# Fitting a helical minibinder to an XRE family regulator

A protein surface that mixes hydrocarbon with polar groups poses two problems at once. A binder must cover the nonpolar side chains closely enough to exclude water, while compensating any polar groups that lose water in the process. The target here, an XRE family transcriptional regulator from Burkholderiaceae, presents such a surface: tryptophan, leucine, isoleucine and valine on helices, bordered by loops that carry proline, glutamine and charged residues.

The target sequence is: MNKKEIDPWLRGLLAHNLRRIRNEKAVTQEDLSEQCGFHRTYVSQVERCLANVSVDNLQRLAEALEVSPIVLLQPGKPVDDKKRAPSA

The starting binder, with 74 residues in three helices and their loops, is: SSEEYSDEELEELAEMFLSEYDKEEQEADVEDYGRLLEELIEYLERTGELEEAAKEIRQSERFYRKMKEYIERQ

Computed backbone of the complex, before any changes:
């Protein structure tokens, strides 16, 4: 697999949303992984864009975080917000 | 969650997320997004949460459409 230097956009989107919601809920990566029945490092791997996320796993994460799973698929700006308001 | 993007913002997000990939990768990623979205809508229907998630669903559907438009434009 010769594409590992480019982050897959889907993993980046999911990583951003997962990190944001997990922090809002004050849940550690390890606790979330274990709560969902995953290996202790799974959430860390997802947030580092190192793991695929199946629909089944997405649903489990959302249930544990008590959010709708659709929130994990919302578009968002994963990099930074310095530009802010690009109405120009 | 109340974050809502305009059509122009969704176009910018689609470009931001897809521009690093070739067309074959773009098509695969967008197909995966669409599949996940459809499966999540079915889940939300079964759990009775569809109306509660309606705004988010519509935005994800608009985003999916903008991503497809980006690919076709190339």
């Amino acid at each position: 697999m010769n594409k590992k230097e480019i982050d897959p956009w889907l993993r980046g989107l999911l990583a951003h949303n997962l990190r944001r919601i997990r922090n809002e809920k004050a849940v550690t990566q390890e606790d979330l992984s274990e709560q969902c029945g995953f290996h202790r490092t799974y959430v860390s791997q997802v947030e580092r864009c190192l793991a695929n996320v199946s629909v089944d796993n997405l649903q489990r994460l959302a249930e544990a975080l008590e959010v709708s799973p659709i929130v994990l698929l919302q578009p968002g700006k994963p990099v930074d917000d310095k530009k802010r308001a690009p109405s120009a | 969650s109340s974050e809502e993007y305009s059509d122009e913002e969704l176009e910018e997000l689609a470009e931001m997320f897809l521009s690093e990939y070739d067309k074959e990768e773009q098509e695969a990623d967008v197909e995966d997004y669409g599949r996940l979205l459809e499966e999540l809508i079915e889940y939300l229907e079964r759990t009775g949460e569809l109306e509660e998630a309606a705004k988010e669903i519509r935005q994800s559907e608009r985003f999916y459409r903008k991503m497809k438009e980006y690919i076709e434009r190339q």

All structures here are computed, so every effect on binding is a prediction rather than a measurement. Substitutions always refer to the binder, and each design is compared with the baseline, the best design up to that point.

## Leu13→Val/Glu25→Asp

Binder Leu13, in helix 1, rests against target Pro75 and Lys77, while Glu25 in helix 2 grazes target Lys3. Engineered into the baseline, the two shorter side chains preserve predicted binding, and neither is adopted.

Val13 only brushes the target loop, Asp25 has no regular partner, and binder Leu18 loses touch with target Trp9. The contacts given up appear to contribute little.

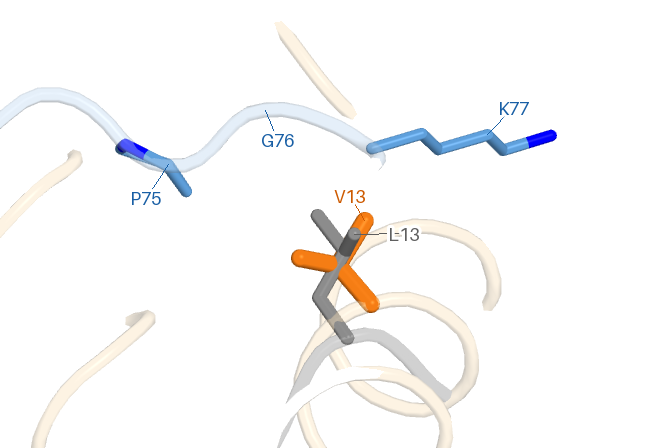
Leu13→Val beside target Pro75, Gly76 and Lys77, with the old side chain gray, the new one orange and target residues blue. The close-ups each come from a single predicted structure, whose polar contacts are dashed; the text goes by what most predictions agree on, which may be fewer bonds.

## Tyr5→Glu/Leu36→Met

Tyr5, in the binder's opening loop, lies on target Pro75, and Leu36 in helix 2 meets target Leu10, Val55 and Leu73. Introduce both substitutions and the result is no appreciable shift in computed binding, so the baseline stands.

Glu5 scarcely reaches Pro75, and Met36 settles against target Leu58 and Leu73. Binder Leu18 leaves target Trp9, and binder Gln59 loses its hydrogen bond to target Gln74. Flexible, nonpolar methionine plausibly does much the same job as leucine.

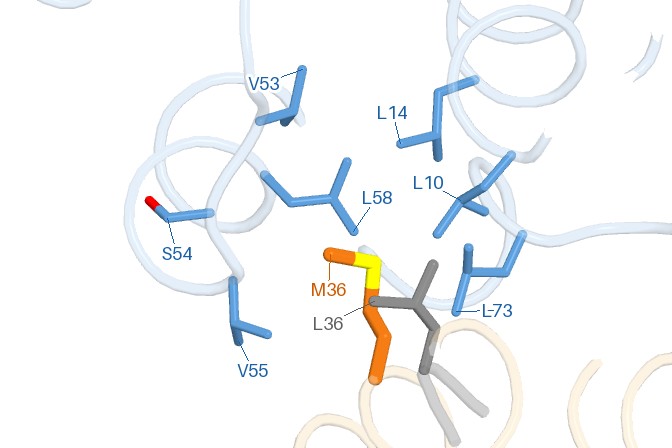
Leu36→Met among target residues including Leu10, Val55, Leu58 and Leu73.

## Glu20→Lys

Glu20 occupies the loop after binder helix 1 and makes no lasting contact with the target. Predicted affinity stays level on reversing its charge, and the substitution is dropped. Lysine finds no partner either, which probably explains the indifference.

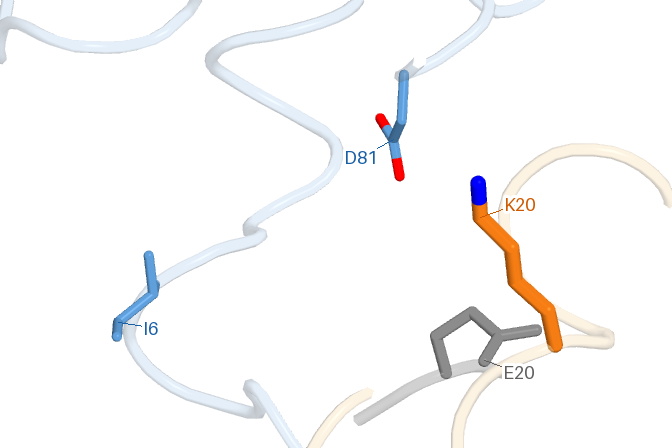
Glu20→Lys with target Ile6 and Asp81.

## Leu18→Tyr/Glu56→Ser

Leu18 in helix 1 touches target Trp9. Glu56 in helix 3 lies against target Ile70 and Gln74, and its backbone hydrogen-bonds to the latter. The prediction for this pair is a loss of binding, and it is set aside.

The model cannot place the variant reliably. Tyrosine may crowd the tryptophan, or serine may be too short to cover the isoleucine, but the two effects cannot be separated.

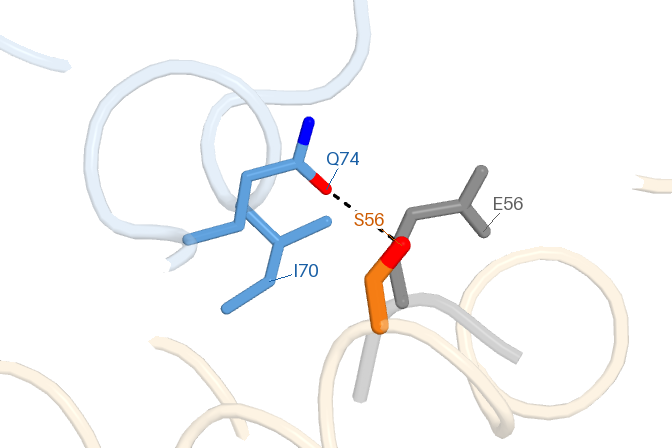
Glu56→Ser beside target Ile70 and Gln74.

## Glu12→Ile

Glu12 in helix 1 has no consistent target partner. If the binder acquires isoleucine here, the complex is expected to be about as stable as before, so the baseline is retained. Isoleucine also stays clear of the target, and added hydrocarbon presumably earns nothing unless binding buries it.

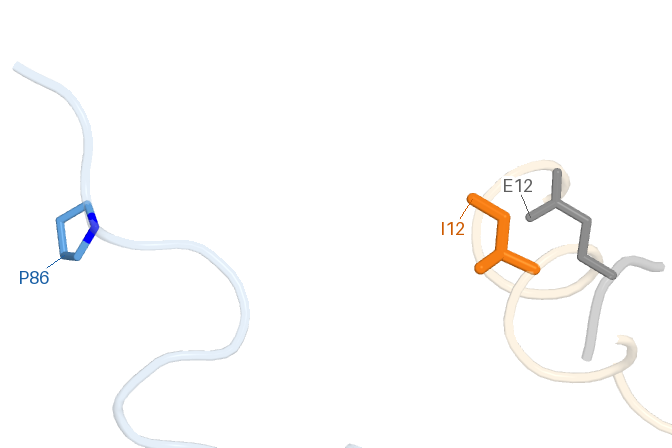
Glu12→Ile with target Pro86.

## Tyr33→Asp/Gln59→Leu

Tyr33 in helix 2 nestles against target Trp9, Leu13 and Leu73 and hydrogen-bonds to the Leu73 backbone. Gln59 in helix 3 hydrogen-bonds to target Gln74 and touches Pro75. Built into the baseline, these substitutions greatly loosen predicted binding and are discarded.

No dependable arrangement of the complex emerges. Aspartate would put a charge where an aromatic ring covered nonpolar surface, a likely penalty, although leucine's inability to replace the glutamine hydrogen bond may contribute.

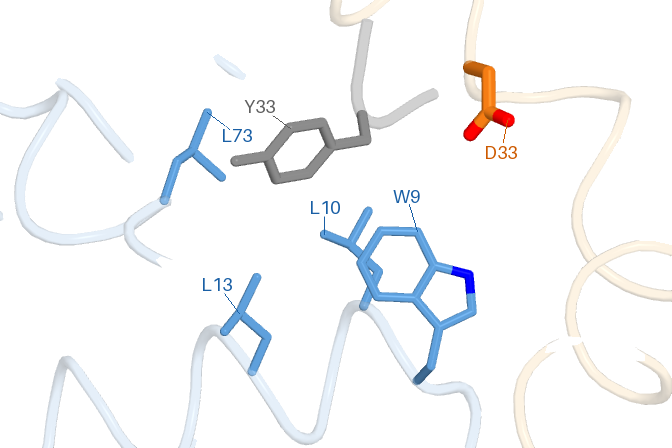
Tyr33→Asp laid onto the earlier design's pose, with target Trp9, Leu10, Leu13 and Leu73.

## Tyr5→Glu/Met67→Leu

Binder Tyr5 contacts target Pro75, and Met67 in helix 3 leans on target Trp9. Make both substitutions and what follows is a steep decline in predicted binding, so neither is kept.

The binder's position becomes uncertain. Because Tyr5→Glu is tolerated alongside Leu36→Met, suspicion falls on Met67→Leu, whose branched side chain may fit poorly against the indole ring. That substitution is not tested alone, however.

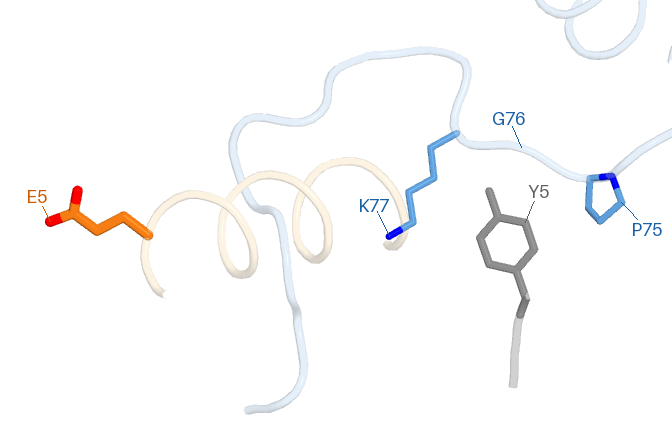
Tyr5→Glu laid onto the earlier design's pose, with target Pro75, Gly76 and Lys77.

## Glu39→Lys

Glu39 in helix 2 rests against target Val55. With lysine in its place, predicted affinity goes down, and glutamate stays.

The variant has no well-defined binding mode. A contact with valine does not explain a preference for charge, so glutamate may instead matter through longer-range electrostatics or the binder's own fold.

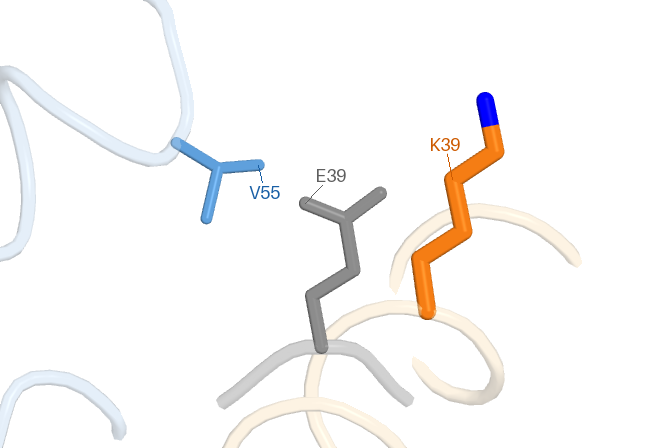
Glu39→Lys beside target Val55.

## Glu12→Tyr/Tyr33→Ser

Binder Glu12 lies outside the interface, whereas Tyr33 spans target Trp9, Leu13 and Leu73. The computed verdict on this pair is a large loss of binding, leaving the baseline in place.

No trustworthy contacts can be assigned. Position 12 has already accepted isoleucine, and both designs lacking Tyr33 fare badly, so removal of its ring and hydrogen bond is the likelier cause, though neither design isolates it.

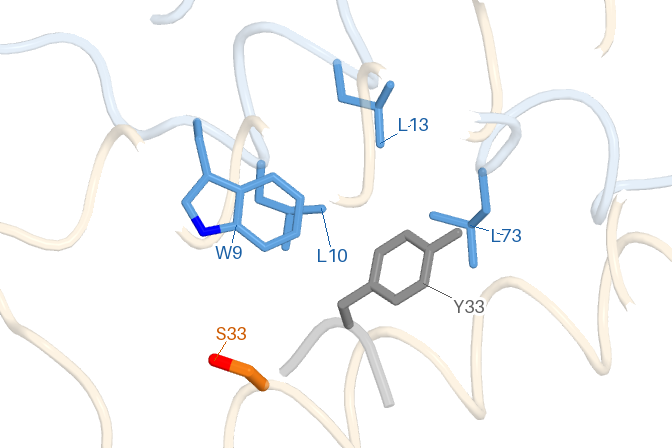
Tyr33→Ser laid onto the earlier design's pose, with target Trp9, Leu10, Leu13 and Leu73.

## Leu13→Ile/Leu36→Met

Binder Leu13 touches target Pro75 and Lys77, and binder Leu36 touches target Leu10, Val55 and Leu73. Given both substitutions, the complex is predicted to be more stable, and this design becomes the baseline.

Ile13 lies against target Pro75 and Gly76, and Met36 against target Val55 and Leu73, while binder Tyr33 loses contact with target Leu13. The gain may reflect a better fit of nonpolar shapes, but the contacts do not clearly explain it, and neither substitution can take sole credit.

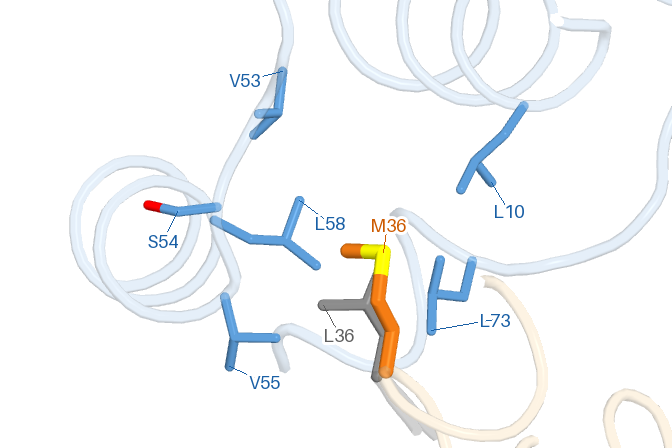
Leu36→Met among target residues including Leu10, Val55, Leu58 and Leu73.

## Leu10→Val/Asp29→Tyr

Binder Leu10 in helix 1 reaches target Pro75, and Asp29 in helix 2 sits against target Pro8 and Trp9. Placed in the new baseline, the pair loosens modeled binding and is not carried forward.

Val10 falls short of the target, and Tyr29 contacts target Asp7 and Trp9. Binder Tyr33 regains target Leu13, but binder Tyr21 loses its hydrogen bond to the target Asp7 backbone. Either reduced reach at position 10 or added bulk at 29 could be responsible.

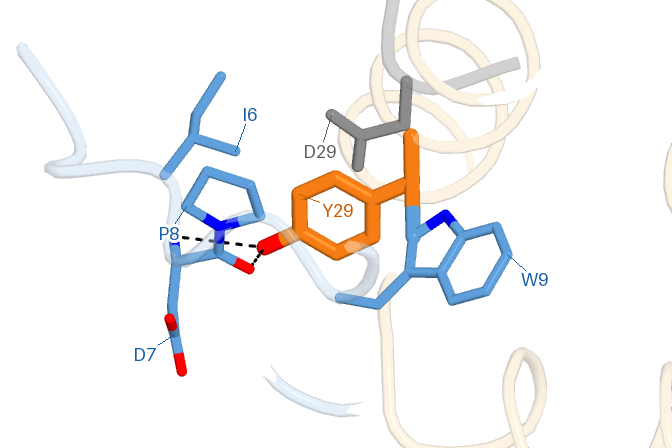
Asp29→Tyr beside target Ile6, Asp7, Pro8 and Trp9.

## Ser60→Pro

Ser60 in helix 3 hydrogen-bonds to target Gln74. Introduce proline and the result is a sharp fall in predicted binding, so the baseline holds.

The model finds no convincing placement. Proline lacks the amide hydrogen that a helix needs, and it probably distorts the segment carrying binder Glu56, Gln59 and Phe63 to the target.

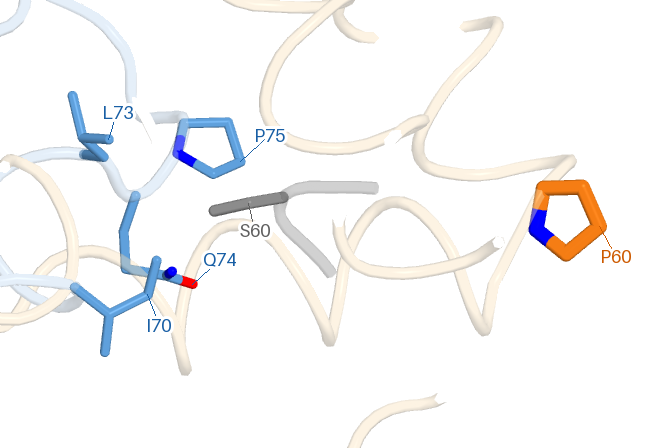
Ser60→Pro laid onto the earlier design's pose, with target Ile70, Leu73, Gln74 and Pro75.

## Glu39→Leu

Binder Glu39 still adjoins target Val55. With leucine here, computed affinity drops steeply, and the substitution is rejected.

The bound geometry is again unresolved. Leucine might seem a natural partner for valine, yet both nonpolar and positive replacements do poorly. This suggests a role for the carboxylate that the direct contacts do not reveal.

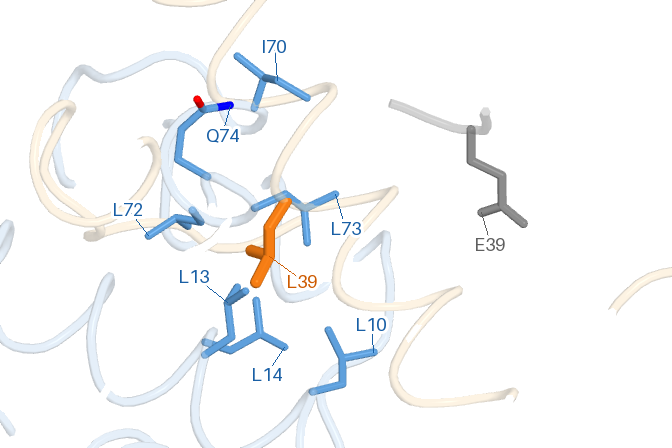
Glu39→Leu laid onto the earlier design's pose, with target residues including Leu10, Leu13, Ile70 and Leu73.

## Phe17→Arg/Asp29→Gly

Phe17 in helix 1 contacts target Trp9, Leu13 and Pro78, while binder Asp29 meets target Pro8 and Trp9. The prediction for this pair is a gain in binding, and both substitutions join the baseline.

Arg17 keeps contact with target Leu13 and hydrogen-bonds to the backbone of target Gly76. The Gly29 backbone hydrogen-bonds to target Asp7. Elsewhere, binder Glu9 gains a salt bridge to target Lys77, and binder Phe63 leaves target Trp9.

Arginine offers a nonpolar stem with a hydrogen-donating tip, and glycine may allow a closer approach while removing a negative charge near Asp7. Either or both could account for the gain.

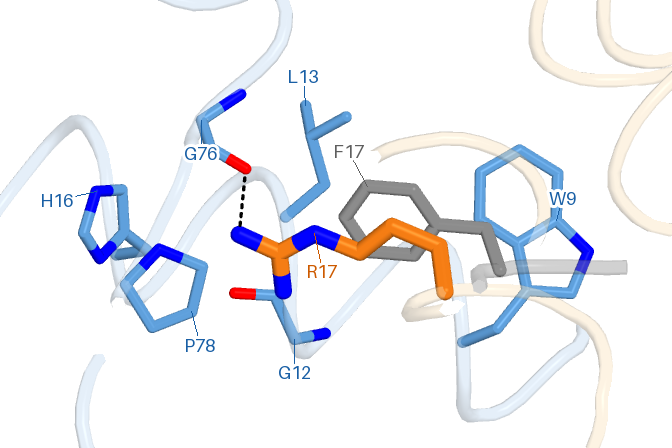
Phe17→Arg among target residues including Trp9, Leu13, Gly76 and Pro78.

## Ser60→Ala

In this baseline, binder Ser60 hydrogen-bonds to target Gln74 and the backbone of target Leu73. If the binder acquires alanine here, the complex is expected to be more stable, and the substitution is adopted.

Ala60 only skims target Ile70, Leu73 and Gln74. The salt bridge from binder Glu9 disappears, as does the contact of Ile13 with target Gly76, so the contacts alone do not explain the improvement. Alanine favors helices more than serine and far more than proline, and it has no hydroxyl to strip of water. These advantages may outweigh the lost hydrogen bonds.

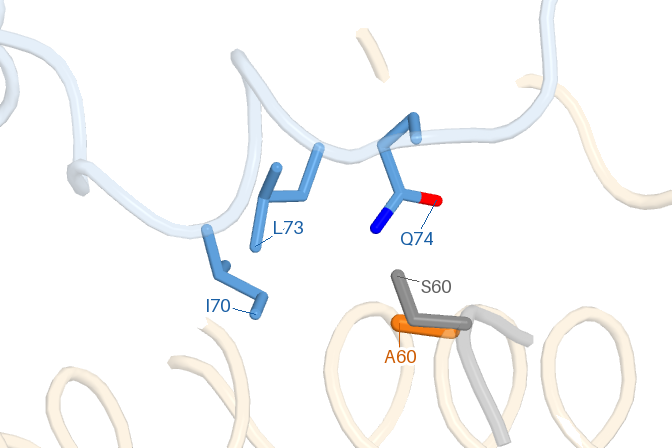
Ser60→Ala beside target Ile70, Leu73 and Gln74.

## Glu31→Arg

Glu31 in helix 2 makes no persistent target contact. Engineered into the baseline, arginine leaves predicted binding essentially unchanged and is not retained. It likewise stays off the target, and a new contact between binder Glu25 and target Ile6 brings no evident benefit.

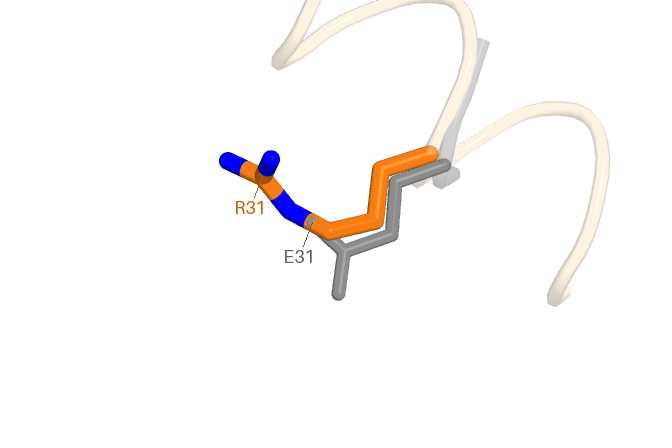
Glu31→Arg, with no target residue close enough to be drawn.

## The resulting binder

The best design carries Leu13→Ile/Phe17→Arg/Asp29→Gly/Leu36→Met/Ser60→Ala. It is predicted to bind far better than the starting binder, and its interface is modeled with confidence.

Its sequence is: SSEEYSDEELEEIAEMRLSEYDKEEQEAGVEDYGRMLEELIEYLERTGELEEAAKEIRQAERFYRKMKEYIERQ

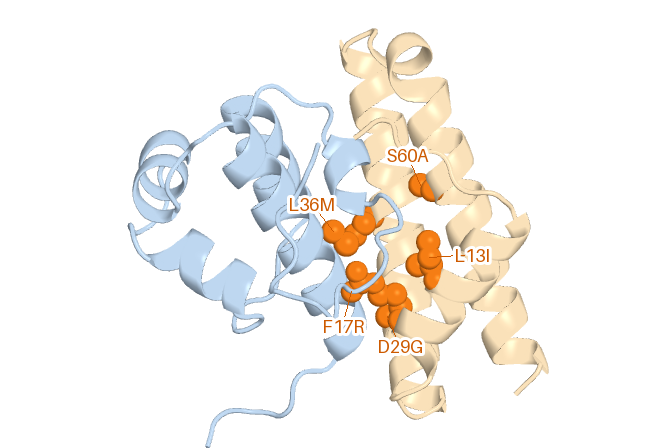
The whole complex, with the target pale blue, the binder pale orange and the side chains that differ from the start as orange spheres.

## What this target asks of a binder

The predictions favor a largely nonpolar face on binder helix 2. Tyr33 covers target Trp9, Leu10, Leu13 and Leu73 while hydrogen-bonding to the backbone. Binder Met36, Leu40, Tyr43 and Leu44 continue across target Val55, Leu58, Pro69 and Ile70. Binder Leu18, Tyr21, Val30 and Met67 surround target Trp9, while binder Leu10, Ile13 and Phe63 help cover target Pro75.

Around this core, the models favor helix-forming alanine at binder position 60 and glutamate at 39. They also favor two pairs: isoleucine at 13 with methionine at 36, and arginine at 17, reaching the target backbone, with glycine at 29.

They disfavor proline at 60 and lysine or leucine at 39. Paired substitutions also argue, less directly, against small polar residues at 33, leucine at 67, tyrosine at 18 with serine at 56, and valine at 10 with tyrosine at 29. The single substitutions at positions 12, 20 and 31, which lie off the interface, offer no predicted advantage.